# Shaping a minibinder against an alpha/beta hydrolase

The target is an alpha/beta hydrolase family protein from Pseudonocardiaceae, possibly a single domain of it. Its site combines glycine-containing loops, an exposed tryptophan and several acidic side chains.

Target sequence: MVAPGPTGYDSDPRAGGPALLWSGTTGSPVLFVLDPADELKPADVPPAWADLVADRQVAWCRVRADGALTEADELLADPDGLGSPIDLVTSGRAGLETLDLACRHTDTVRSVLFVDPEETEAGPGSGTAIPDNRRREQESLRTRELESAGVAVRVIARDHIGRPTPLSHPDVAAAVRRAVTELDRGGA

Starting binder, 68 residues: DEDAEFFEFNMIYRQARSWYLYLKRQYEKNGKKIPKETLEKFQKIFEKLERLRERWRRRRRRRRRRRR

In silico complex, binder last:
Amino acid sequence: MVAPGPTGYDSDPRAGGPALLWSGTTGSPVLFVLDPADELKPADVPPAWADLVADRQVAWCRVRADGALTEADELLADPDGLGSPIDLVTSGRAGLETLDLACRHTDTVRSVLFVDPEETEAGPGSGTAIPDNRRREQESLRTRELESAGVAVRVIARDHIGRPTPLSHPDVAAAVRRAVTELDRGGA
Amino acid sequence: DEDAEFFEFNMIYRQARSWYLYLKRQYEKNGKKIPKETLEKFQKIFEKLERLRERWRRRRRRRRRRRR
Repeated sequence: MVAPGPTGYDSDPRAGGPALLWSGTTGSPVLFVLDPADELKPADVPPAWADLVADRQVAWCRVRADGALTEADELLADPDGLGSPIDLVTSGRAGLETLDLACRHTDTVRSVLFVDPEETEAGPGSGTAIPDNRRREQESLRTRELESAGVAVRVIARDHIGRPTPLSHPDVAAAVRRAVTELDRGGA
Repeated sequence: DEDAEFFEFNMIYRQARSWYLYLKRQYEKNGKKIPKETLEKFQKIFEKLERLRERWRRRRRRRRRRRR
């Protein structure tokens, strides 16, 4: 006997809590993190990001949570009171989704910052997944669209040994700091 | 100043919105685990925050237009 449990996601401690977690300094520039790996438990910014939240707002979006991308889209569509500039941070597993989001909000988003852009969803089994080569083609199209609209698209970190770097890692936080500092100066 | 208060209010509003949307989805998927009265309390709080936010936004827009 196998009954689908109405509590399937109740057994996953990472599924609890809101899709978007806000922290940091109100009125400051926004780092909008699109996390496909569900790295962040509800309630806390990663310790390695502590210096960033001291002078920035961090919105951590668990993109696999129900309604997460819709909530992100709605907030970027009404940016009054958010803070500016707004930079998106993501990894390759959420790359297309993040580029799509940025393309809908080119007047609001300053940049898209990638960690491990070649990382894709592992394994077969998603009947609705876009094949990897088609996904890369779509990512390239969105990237060109963003750049022509004045939105920077940058790779800020890569793991060269084949293990993806988590967005919560200190090296990612340092790379984000360097990238936004450079963008604040006009990217000279 | 008044812009700083607006940004701070909007942080509170966004936090409340995120929690309300989470609870609403939990009720819709697992309705018997979250009492309907609890969802209704959060809904009323969020709706009040929406009205205050819109009043504040209208006031800011009028002030900015008069400065031109």

The binder's first helix runs across the target's Gly81, Trp22 and Pro18 toward Glu71 and Asp66. Its second helix presents arginines to the target's Asp78 and Asp80.

All structures, and all judgments of whether binding rises, falls or holds, are computed rather than measured. Each mutant is compared with the parent sequence, meaning the best design so far. Changes always refer to binder residues.

## 1. Gln15→Val + Ser18→Phe + Asn30→Leu

What happens when three polar residues in the first helix become hydrophobic? Predicted affinity falls, so the parent sequence stays. Val15 loses glutamine's hydrogen bond to the backbone of the target's Trp22, and position 30 remains out of contact. Phe18 reaches beyond the target's Pro18 to Leu20 and Glu71, while the binder's Leu21 loses Glu71. The ring may crowd its neighbors, though no change is tested separately.

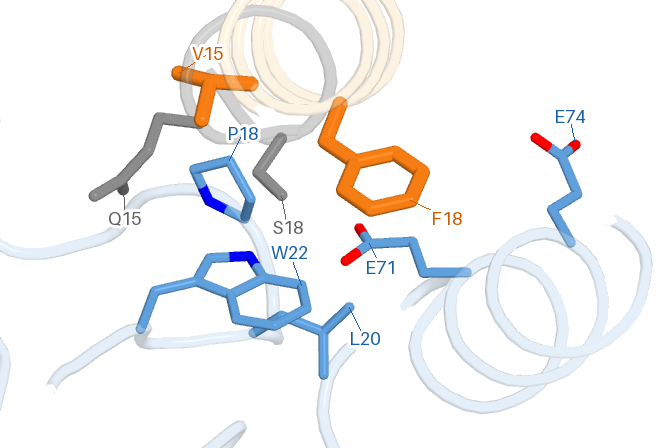
Ser18→Phe and Gln15→Val near the target's Pro18, Leu20, Trp22, Glu71 and Glu74, with old side chains gray, new ones orange and target residues blue. Throughout, dashed lines are the polar contacts of just the one model drawn; some don't hold up in repeat predictions, and the text doesn't count them.

## 2. Asn30→Thr

Does threonine at position 30 make a difference? Predicted binding is essentially unchanged, and the change is dropped. Neither side chain holds a lasting contact with the target, which probably explains the indifference.

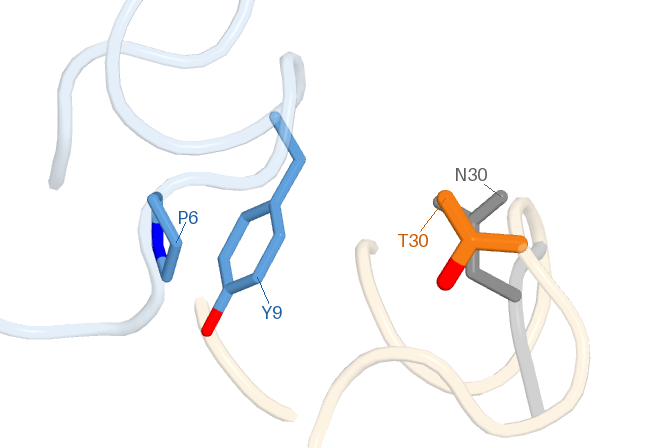
Asn30→Thr, shown with the target's Pro6 and Tyr9.

## 3. Gln15→Lys

How does lysine fare midway along the first helix? It is predicted to strengthen binding, and this mutant becomes the parent sequence. Glutamine's backbone hydrogen bond gives way to packing against the target's Trp22, and the binder's Glu8 now touches the target's Thr26. Lysine's long, flexible chain plausibly suits the aromatic surface.

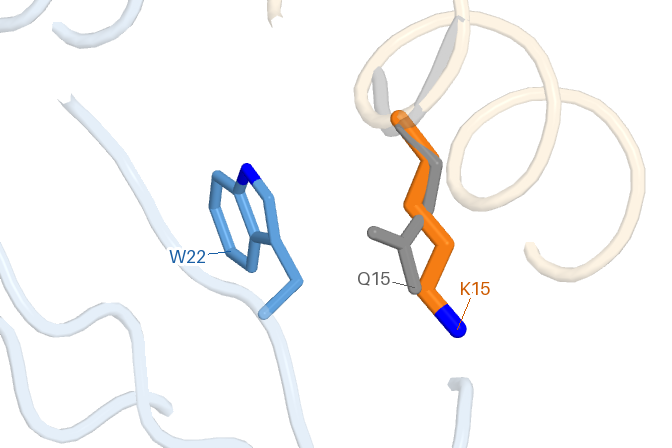
Gln15→Lys beside the target's Trp22.

## 4. Glu8→Asp

What does shortening this acidic side chain do? Predicted affinity holds steady, so Glu8 stays. Aspartate hydrogen-bonds to the target's Thr26 where glutamate rests against it, apparently an even trade.

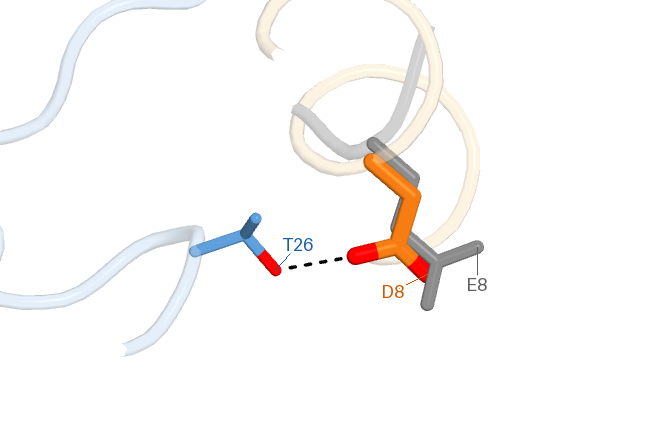
Glu8→Asp beside the target's Thr26.

## 5. Phe6→Leu

What follows from leucine near the start of the first helix? Predicted binding weakens, and Phe6 is retained. Its ring lies against the target's Asp80 and Gly81, whereas leucine only grazes Gly81. The binder's Arg53 and Arg57 also lose their bonds to Asp80. Glycine leaves the backbone exposed, and a flat ring probably covers it better.

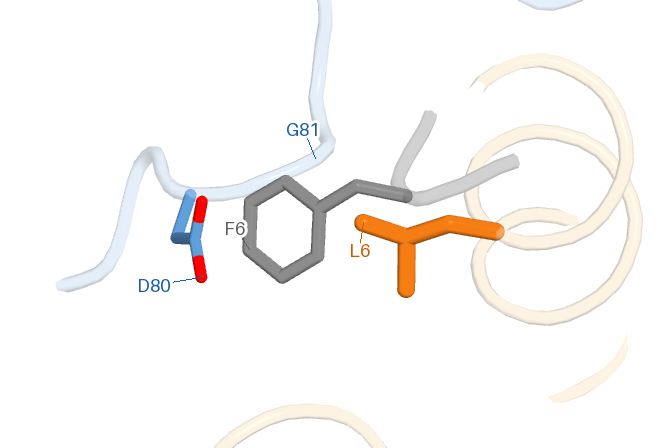
Phe6→Leu beside the target's Asp80 and Gly81.

## 6. Arg53→Val

How does valine perform in the second helix? This change is predicted to weaken binding and is discarded. Arginine forms a salt bridge with the target's Asp78 and a hydrogen bond to the Asp80 backbone. Valine makes neither, and the binder's Arg57 loses its bridge to Asp80 too. This acidic loop seems to favor a long, positive partner.

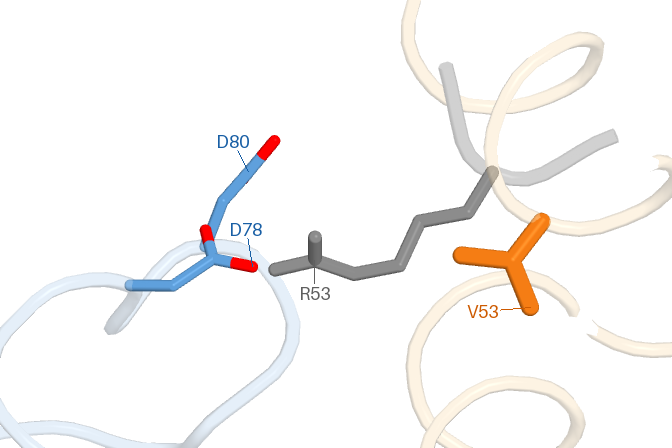
Arg53→Val near the target's Asp78 and Asp80.

## 7. Phe7→Asn + Tyr22→Trp + Pro35→Asp

What comes of changing two aromatics and a loop proline? Predicted affinity stays about level, and none is adopted. Asn7 keeps contact with the target's Gly27 but loses Gly81 and Leu82. New hydrogen bonds from the binder's Asn10 to the Asp80 and Gly81 backbone may compensate. Tryptophan reproduces tyrosine's contacts with the target's Gly17 and Pro18, while position 35 stays off the interface.

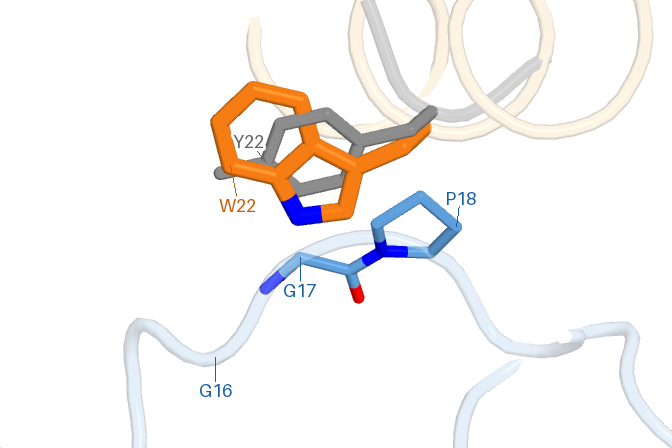
Tyr22→Trp beside the target's Gly16, Gly17 and Pro18.

## 8. Phe7→Asp + Glu28→Lys + Arg64→Lys

How does this rearrangement of charges fare? Binding is predicted to remain much the same, so the parent sequence stands. Like asparagine, Asp7 touches only the target's Gly27, and the binder's Asn10 gains the same backbone bonds. Positions 28 and 64 have no stable target partner before or after. The ring at position 7 appears replaceable.

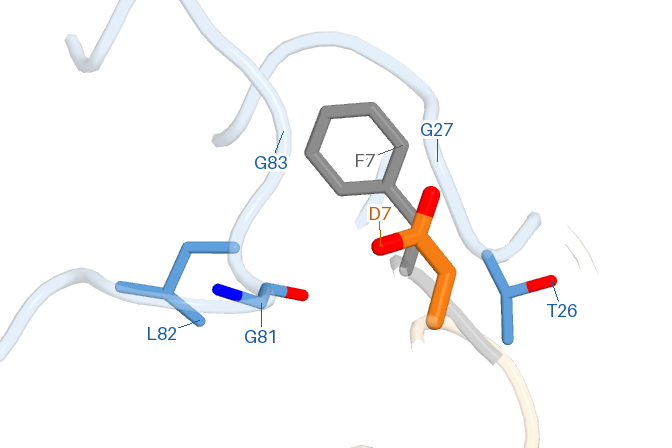
Phe7→Asp near the target's Thr26, Gly27, Gly81, Leu82 and Gly83.

## 9. Phe6→Leu + Lys15→Pro + Arg57→Ala

What is the effect of these changes across both helices? Predicted affinity falls sharply, and the mutant is set aside. The binder shifts on the target: Leu6 touches Gly81 but not Asp80, and Ala57 loses the salt bridges to Asp78 and Asp80. Pro15 still meets the target's Trp22, but proline lacks a backbone amide hydrogen and may distort the helix. Only the leucine has been tested alone, so the other costs cannot be separated.

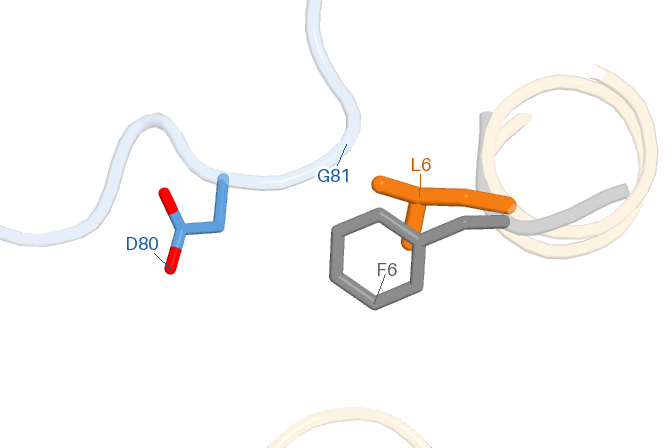
Phe6→Leu beside the target's Asp80 and Gly81.

## 10. Arg14→Gln

What happens when this central arginine becomes glutamine? The change is predicted to strengthen binding, giving a new parent sequence. Arginine touches the target's Trp22, Leu75 and Leu82 and hydrogen-bonds to Gln57 and the Gly81 backbone. Glutamine keeps only the Trp22 contact, but the binder's Asn10 and Ser18 gain hydrogen bonds to the Gly81 backbone and Trp22, respectively. Burying a bulky charge beside leucines may have cost more than its contacts repaid.

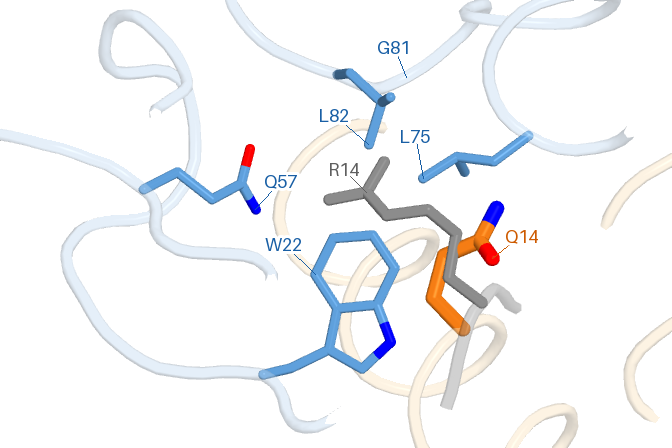
Arg14→Gln among the target's Trp22, Gln57, Leu75, Gly81 and Leu82.

## 11. Glu8→Asp + Ser18→Tyr + Trp19→Phe

How do these three first-helix changes work together? Predicted binding weakens greatly, and none is kept. The binder cannot be placed reliably, so its new contacts are unknown. In the parent sequence, Ser18 hydrogen-bonds to the target's Trp22 and Leu20 backbone, and Trp19 rests on Pro18. Asp8 was neutral earlier, so tyrosine's bulk is a plausible cause, though Phe19 may contribute.

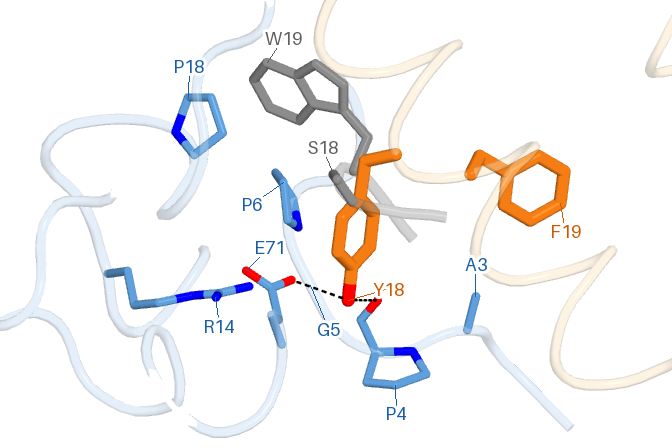
Ser18→Tyr and Trp19→Phe with the target's Ala3, Pro4, Gly5, Pro6, Arg14, Pro18 and Glu71.

## 12. Ser18→Glu + Arg25→Gly + Ile34→Leu

What results from adding an acid and removing an arginine, alongside a loop change? Predicted affinity drops, leaving the parent sequence in place. Glu18 keeps the bond to the target's Leu20 backbone but loses the one to Trp22 and approaches the like-charged Glu71. Gly25 gives up arginine's salt bridge to Glu71 and its contacts with Asp66 and Gly67. Either could hurt, while position 34 remains out of contact.

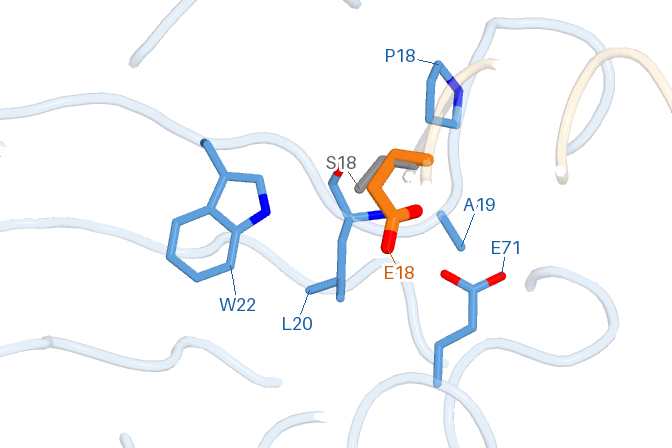
Ser18→Glu near the target's Pro18, Ala19, Leu20, Trp22 and Glu71.

## 13. Trp19→Leu

Does side-chain size matter at position 19? Predicted affinity hardly moves, and Trp19 stays. Tryptophan leans on the target's Pro18 while leucine merely brushes it, suggesting that this contact contributes little.

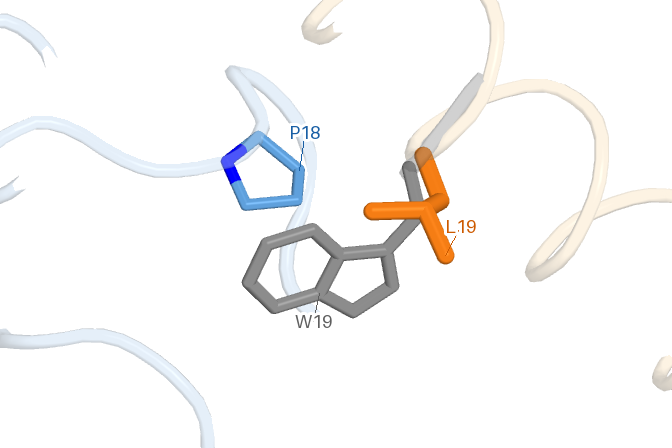
Trp19→Leu beside the target's Pro18.

## 14. Glu8→Lys

What does reversing this charge do? Predicted binding is about the same, so the change is not carried forward. Lysine makes only faint contact with the target's Thr26. With glutamate, aspartate and lysine all comparable, charge seems unimportant here.

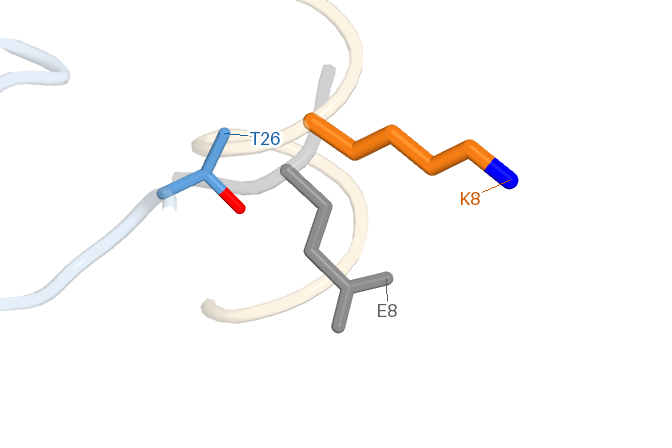
Glu8→Lys beside the target's Thr26.

## 15. Ser18→Ala + Phe42→His + Arg57→Lys

How does this trio, spread over both helices, compare? Predicted affinity rises, and all three changes are kept. Ala18 exchanges serine's hydrogen bonds for packing on the target's Pro18, and position 42 remains off the interface. Lys57 keeps the salt bridge to Asp78 and touches Asp80 without bridging it, while the binder's Glu54 comes near the like-charged Asp78. Alanine's small size and helix preference may help, but the contacts do not clearly explain the gain.

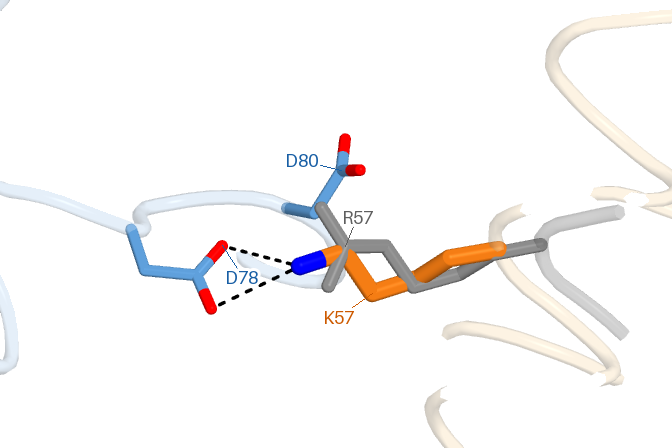
Arg57→Lys near the target's Asp78 and Asp80.

## What this target wants from a binder

The best design carries Arg14→Gln + Gln15→Lys + Ser18→Ala + Phe42→His + Arg57→Lys. It is predicted to bind far more strongly than the starting binder, with a confidently modelled interface.

Final sequence: DEDAEFFEFNMIYQKARAWYLYLKRQYEKNGKKIPKETLEKHQKIFEKLERLRERWKRRRRRRRRRRR

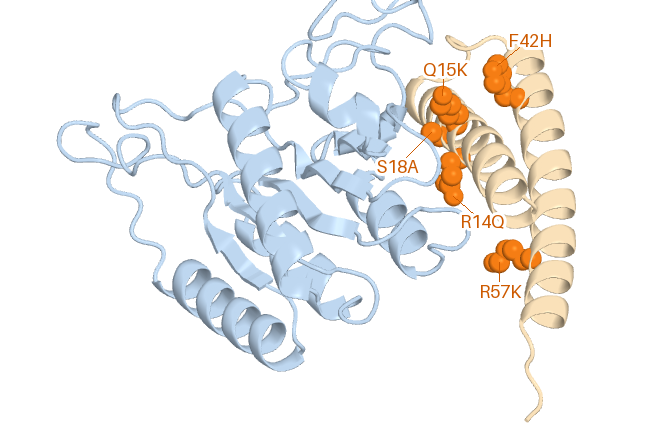
The final complex, with the target pale blue, the binder pale orange and side chains that differ from the start as orange spheres.

The predictions favor an aromatic ring at binder position 6, over the target's Asp80 and Gly81. Against the target's Trp22, they favor neutral glutamine at 14 and lysine at 15. Position 18 appears to need a small residue, although it was only changed in combinations.

Positive side chains suit the acidic patches. The binder's Arg53, Lys57 and Arg60 meet the target's Asp78 and Asp80, while Arg17, Arg25 and Lys29 pair with Glu74, Glu71 and Asp66, respectively. Of these, only Arg53 was tested alone. Binder positions 7, 8, 19 and 30 look more tolerant, and position 22 appears to accept tyrosine or tryptophan.

The predictions argue against shrinking Phe6 or removing the charge at 53. Less certainly, they discourage bulky or acidic residues at 18, proline at 15, and stripping the basic side chains from 25 or 57.